Mutations in a minibinder against a phage tail assembly protein

The target is a phage tail assembly protein from a Rhodobiaceae bacterium.

Target sequence: MPEKAQVPTKAKKTSTTVPLTEPFDLSGNGENKIDKLTIRRPTPGDLRGLSIGNLLQADADTYYEYLPRVLTPALTSEQVVAHVDIADLMSLIKATNEMIEGK

Starting binder sequence: SPEADREVEELMKEYERIGKSDDPDVQEYQEDFEFYYKAYKKSKDPKVKEELLKNLRVAMKIIINLLEELEAEEANQ

This is the structural model for those sequences.
Amino acid sequence: MPEKAQVPTKAKKTSTTVPLTEPFDLSGNGENKIDKLTIRRPTPGDLRGLSIGNLLQADADTYYEYLPRVLTPALTSEQVVAHVDIADLMSLIKATNEMIEGK
Amino acid sequence: SPEADREVEELMKEYERIGKSDDPDVQEYQEDFEFYYKAYKKSKDPKVKEELLKNLRVAMKIIINLLEELEAEEANQ
């Protein structure tokens, strides 16, 4: 018998999944294949030390520091630089702008 | 390496101590952590294992940061 329960509002967070035009494999042998990245709405802690203006202006160096904080699967900055195609980076930037500007 | 193996097991102990979260964002990083842990344990390539250790560190740091943010939000109620 289901009970009605209040949905906890602070347990939900917005995210956007970006399918990759250029999937990659962290292992080189197909066992760590990544074909999509999910970017979550940042907390204030995720933005610590970053310029929101630089994020909105698509500053690449800022994104390489920011994305490792908010992507799933979890990646290092070096892995993002080495593996994420420029077209997919632009998709992640677009998703980020939408989340920051009020979505 | 024996140092990397020890760190991975220490990370796994901390992961188990944290326990499963009800927060959807934390849950996704917990899934990432488990995926990378299994891949670490299966790999025979030291170079791949070192990269996976980096992914384990990143996932754990994010899990901890998100839990701290959730606790701070509760303290402000």
């Amino acid at each position: 018998m289901p009970e009605k329960a209040q949905v906890p509002t602070k347990a939900k967070k917005t995210s956007t999944t970006v399918p990759l035009t250029e999937p990659f494999d962290l292992s080189g042998n197909g066992e760590n294949k990544i074909d999509k990245l999910t970017i979550r709405r940042p907390t204030p802690g995720d933005l610590r030390g970053l310029s929101i203006g630089n994020l909105l202006q698509a500053d690449a160096d800022t994104y390489y520091e920011y994305l490792p904080r908010v992507l799933t699967p979890a990646l290092t900055s070096e892995q993002v630089v080495a593996h994420v195609d420029i077209a997919d980076l632009m998709s992640l930037i677009k998703a980020t702008n939408e989340m920051i500007e009020g979505k | 390496s024996p140092e990397a193996d020890r760190e991975v097991e220490e990370l796994m102990k901390e992961y188990e101590r944290i326990g499963k979260s009800d927060d959807p964002d934390v849950q996704e990083y917990q899934e990432d952590f488990e995926f990378y842990y299994k891949a670490y344990k299966k790999s025979k390539d030291p170079k791949v294992k070192e990269e996976l250790l980096k992914n384990l560190r990143v996932a754990m740091k994010i899990i901890i940061n998100l839990l701290e943010e959730l606790e701070a939000e509760e303290a402000n109620q």

All structures and effects on binding here are computed, and only experiments could confirm them.

The first mutant is Y36G+E51P. Binder Y36, in helix 2, lies against target L26 and A74 and hydrogen-bonds to the A74 backbone, while E51, in helix 3, hydrogen-bonds to target Q79. Predicted affinity is far lower, and no reliable binding pose emerges. Both mutations remove contacting groups and tend to destabilize helices, so either could be responsible.

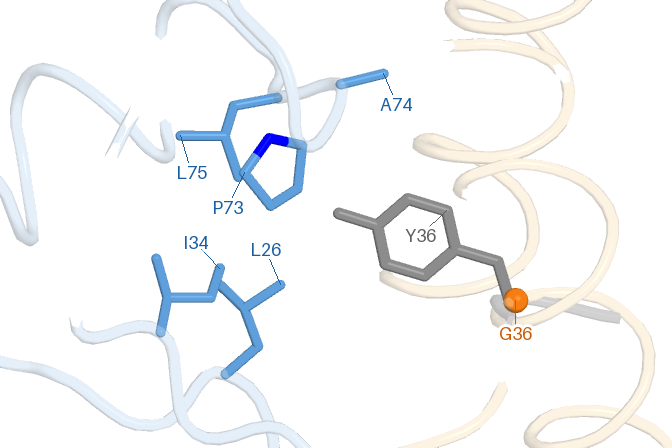
Y36G laid onto the earlier pose, with the old side chain gray, the new residue orange, and target residues including L26 and A74 blue. Dashes in these pictures mark polar contacts in a single prediction; the text goes by what most predictions agree on, which may be fewer bonds.

Y15L+Y29Q changes Y15 in helix 1, which has no lasting target contact, and Y29 in helix 2, which touches target R40, L71, T72 and A74 and hydrogen-bonds to R40 and the V70 and L71 backbone. The mutant ranks better and becomes the running best. L15 stays off the interface, and Q29 hydrogen-bonds to target T72. Binder D32 now rests on T72 instead of bonding to it, and Y36 gains target P73. A smaller polar residue may let helix 2 settle against this loop, though L15 could also contribute through the fold.

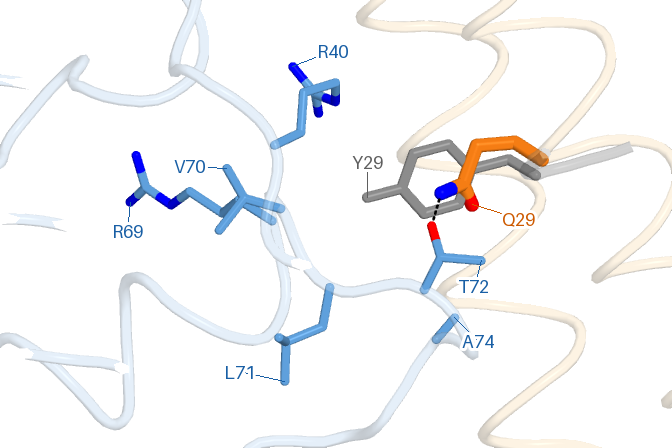
Y29Q with target R40, V70, L71 and T72.

In D23Q+E69S, the binder loses a loop aspartate salt-bridged to target K13 and a helix 3 glutamate that touches target T43 and hydrogen-bonds to the G45 backbone. This is expected to reduce affinity greatly. The pose shifts, Q23 holds no contact, and S69 only grazes T43. The two acids may have anchored the edge of the interface.

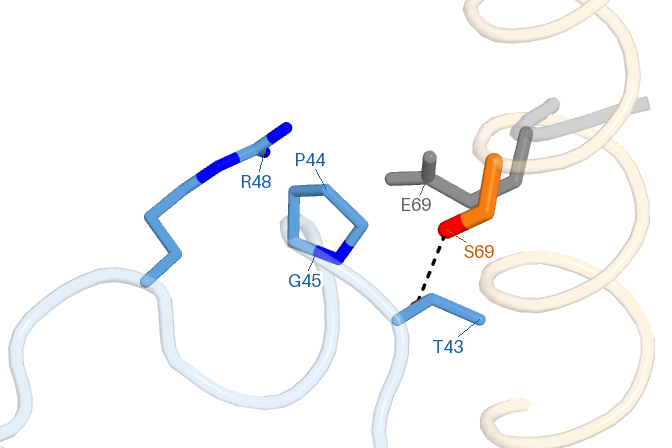
E69S with target T43 and G45.

E73Y alters a helix 3 residue that makes no persistent target contact. Predicted affinity is essentially unchanged, and the mutation is not kept. The tyrosine finds no steady partner either, which probably explains the result, although binder F35 loses contact with target N32.

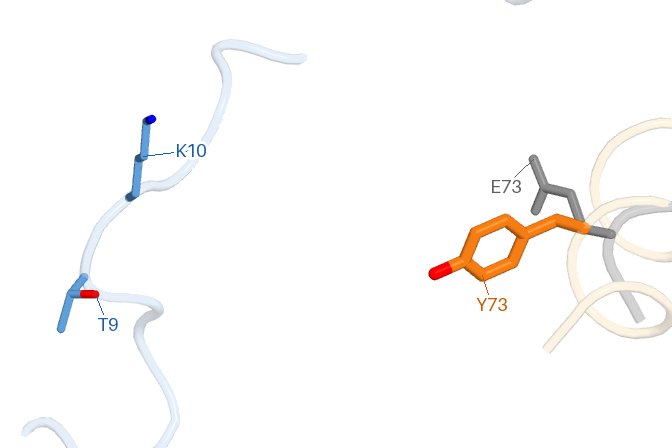
E73Y with target T9 and K10.

Q29E+K54L replaces the glutamine bonded to target T72 and a helix 3 lysine that brushes target T76. It ranks far worse than the running best, with no dependable pose. Glutamate cannot donate a hydrogen bond and brings charge close to the target backbone, a plausible cost, but K54L may share the blame.

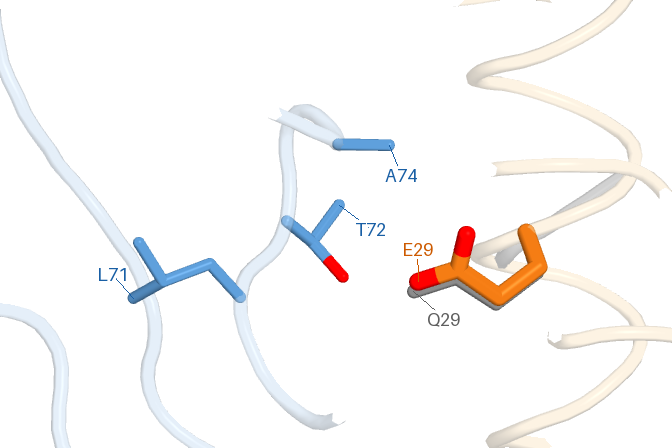
Q29E laid onto the earlier pose, with target L71, T72 and A74.

D25E+Q29Y lengthens a helix 2 aspartate resting on target R40 and returns Q29, the partner of target T72, to tyrosine. The pair underperforms heavily in silico and cannot be placed reliably. The starting binder did dock with Y29, so the trouble may lie in D25E or in the tyrosine's changed surroundings.

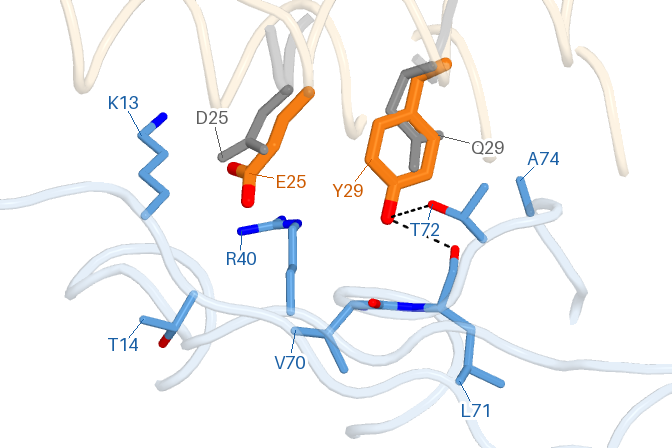
D25E+Q29Y with target K13, T14, R40 and T72.

F35A+N55Y changes F35 in helix 2, which contacts target N32, and N55 in helix 3, which hydrogen-bonds to target Q79 and the A74 backbone. Predicted affinity is much lower, and the binding mode becomes uncertain. Tyrosine is probably too large to reproduce the asparagine's bonds, and alanine gives up contact surface, but the effects are not separated.

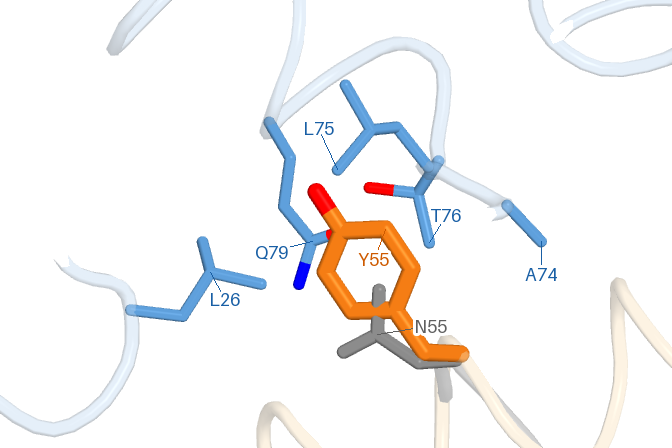
N55Y laid onto the earlier pose, with target A74, T76 and Q79.

A59M enlarges a helix 3 alanine in light contact with target A74. This mutation alone ranks far worse and leaves no convincing pose. There is likely too little room for methionine where the target loop approaches the helix.

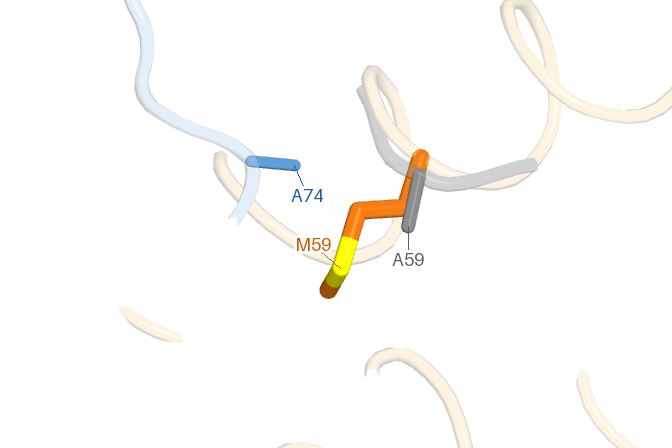
A59M laid onto the earlier pose, with target A74.

E28M replaces a helix 2 glutamate lying against target T72. The mutant outperforms the running best in silico and takes its place. M28 keeps that contact and also reaches T38 on a target strand. A flexible nonpolar chain may suit the threonine methyl groups better than a carboxylate does.

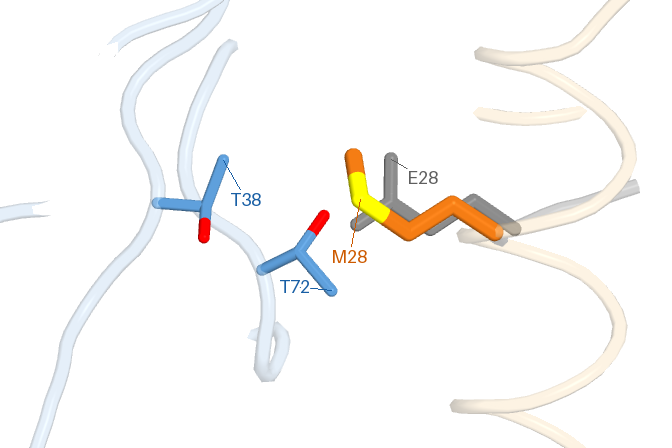
E28M with target T38 and T72.

L66W puts a large ring where a helix 3 leucine meets target R40. Predicted affinity falls sharply. W66 still touches R40 and adds target T43, so the contacts do not explain the loss.

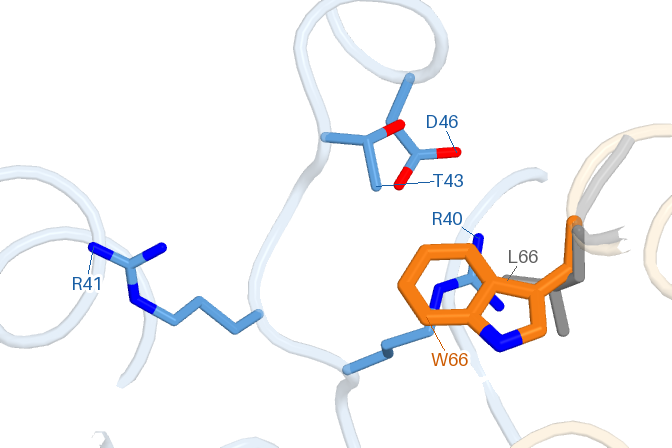
L66W with target R40 and T43.

D25K+D32F removes two helix 2 acids: D25 beside target R40, and D32, which touches target T72 and P73 and hydrogen-bonds to the A74 backbone. The mutant ranks far worse, with no trustworthy pose. Lysine may repel R40, while phenylalanine cannot form a side-chain hydrogen bond and may crowd the loop.

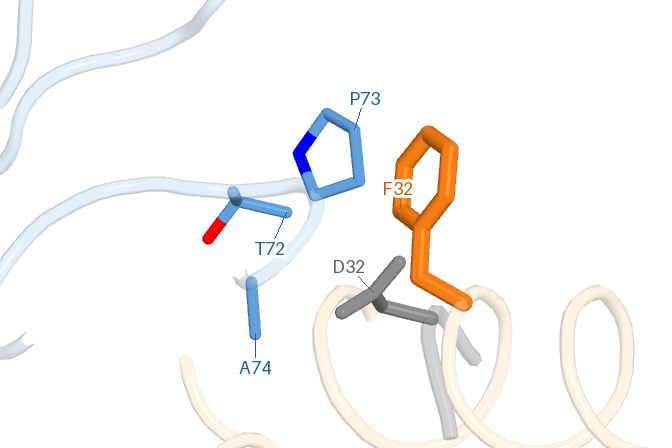
D32F with target T72, P73 and A74.

L52I+I62L swaps isomers in helix 3, where L52 skims target N32 and I62 leans on target R69. Predicted affinity is lower. Both new residues keep the old contacts, leaving the cause unclear.

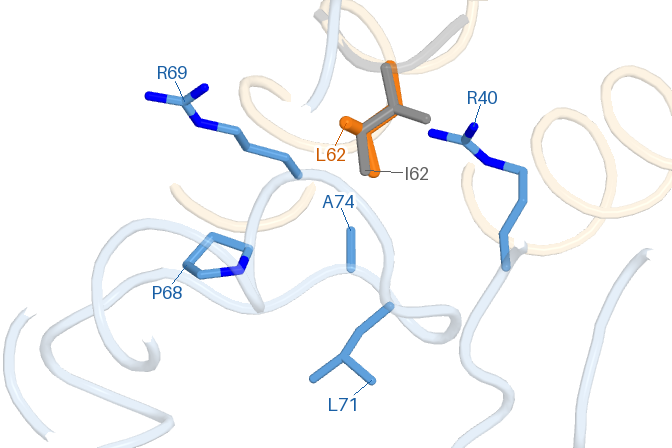
I62L with target P68 and R69.

Y36R+E69N changes the tyrosine that covers target L26, P73 and A74 and bonds to the A74 backbone, along with the glutamate against target T43. It underperforms the running best in silico. N69 still meets T43 and R36 retains the backbone bond, but the ring's packing is gone. This suggests that the hydrogen bond alone is not enough, though the charge lost at binder position 69 may also matter.

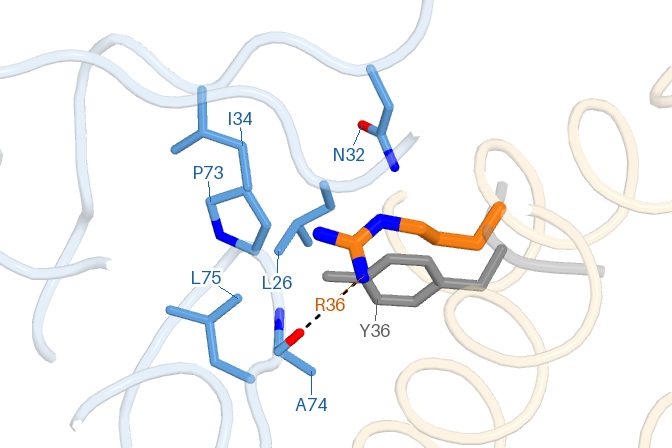
Y36R with target L26, P73 and A74.

D25S+Y36H alters the same tyrosine and the aspartate on target R40. These mutations are expected to reduce affinity. S25 scarcely reaches R40, H36 trades the tyrosine's contacts for a hydrogen bond to target N32, and binder K54 settles on target T76. The new contacts apparently fail to make up for those lost.

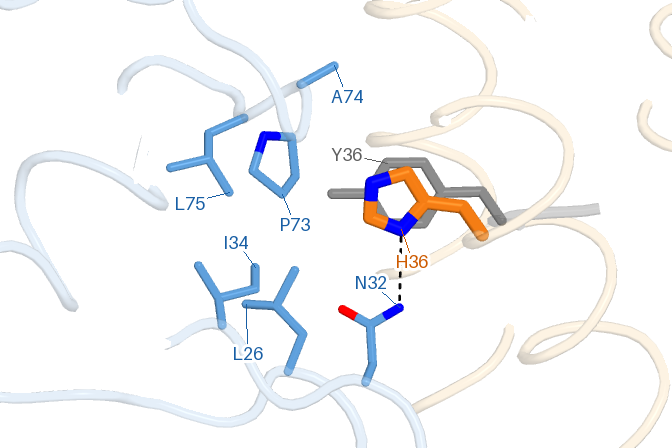
Y36H with target L26, N32 and A74.

Y36F+V58A removes the hydroxyl from the tyrosine bonded to target A74 and trims a helix 3 valine seated on target A74, L75 and T76. The mutant ranks worse. F36 touches target L26, N32 and P73 without the backbone bond, and A58 only brushes A74. Each mutation loosens the hold on that loop, and either may account for the decline.

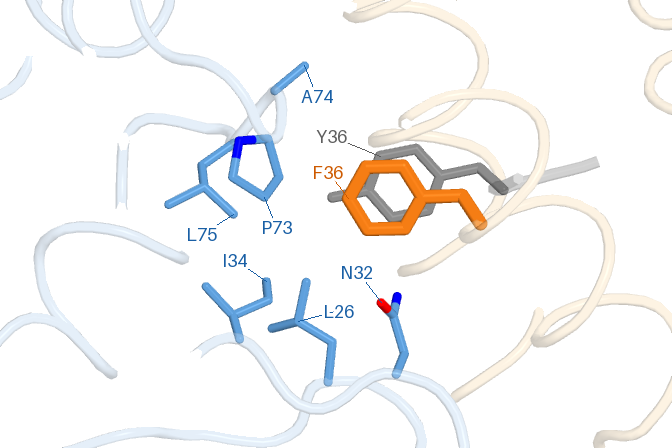
Y36F with target L26, N32, P73 and A74.

D32H+A59K enlarges two residues facing target A74: D32, which bonds to its backbone and touches T72 and P73, and A59, which just reaches it. Predicted affinity is far lower. The binder adopts a different pose, with H32 on target I86 and K59 lacking a stable partner. As with A59M, added bulk probably does not fit at the original site.

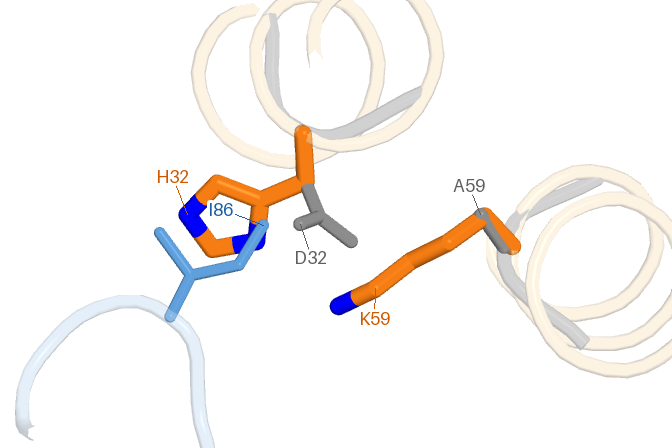
D32H+A59K with target I86, the old binder laid onto the new pose.

D25E, now on its own, extends the aspartate lying against target R40. It ranks worse than the running best. E25 makes only glancing contact with target T14 and R40, and binder M28 loses target T38. Since the charge is the same, side-chain length seems to matter here.

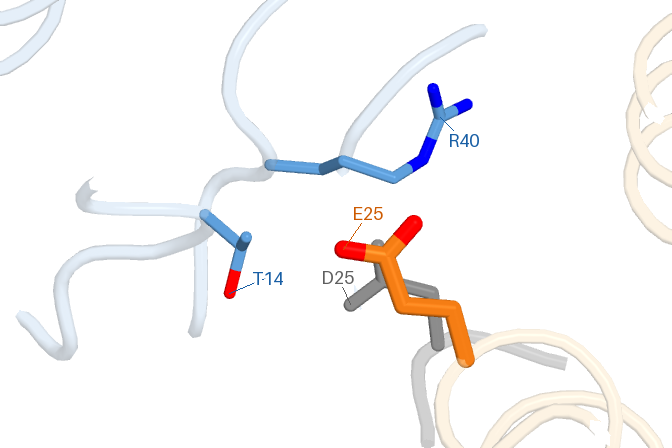
D25E with target T14 and R40.

D32S+I62N shrinks the aspartate on target T72, P73 and A74 and puts a polar residue in place of the isoleucine on target R69. Predicted affinity is higher, and both mutations are kept. S32 retains the P73 contact and A74 backbone bond, while N62 stays on R69 and adds a hydrogen bond to the target P68 backbone. Binder F35 gains target I34 and P73, and A39 gains target N32, although M28 loses target T38. Serine may let helix 2 sit closer and asparagine may anchor helix 3, but neither is tested alone.

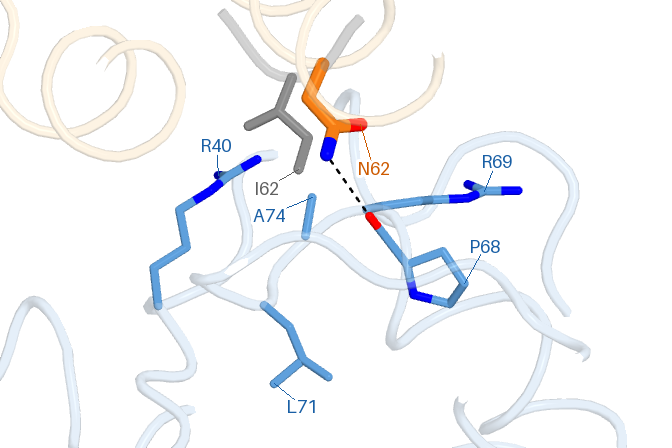
I62N with target P68 and R69.

The best design overall carries Y15L+E28M+Y29Q+D32S+I62N. It ranks far better than the start, and its interface is predicted with confidence.

Final binder sequence: SPEADREVEELMKELERIGKSDDPDVQMQQESFEFYYKAYKKSKDPKVKEELLKNLRVAMKNIINLLEELEAEEANQ

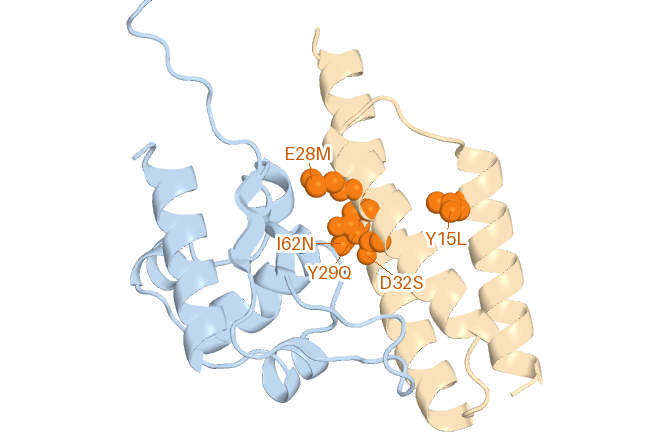
The final complex, with the target pale blue, the binder pale orange, and side chains that differ from the start as orange spheres.

The predictions favor a binder whose helices 2 and 3 fit closely around the target loop from L71 to T76 and hydrogen-bond to the backbone in and near it. Neutral polar side chains suit this job: binder Q29 bonds to target L71 and T72, S32 to A74, N55 to A74 and Q79, and N62 to P68. Tyrosine appears best among the residues tried at binder position 36, supplying both ring packing and a bond to target A74. Most of these preferences are inferred from paired mutations.

Around that center, the favored design places nonpolar M28 on target T72, F35 on target N32, I34 and P73, and V58 on target P68 and A74 to T76. A short aspartate at binder position 25 and leucine at 66 flank target R40, while binder K42, E51 and E69 make polar contacts with target E31, Q79 and T43, respectively. Single mutations argue against added bulk at binder positions 59 and 66 and a longer acid at 25. Paired mutations also caution against large rings at 32 or 55, negative charge at 29, losing both acids at 23 and 69, and glycine or proline within the contacting helices.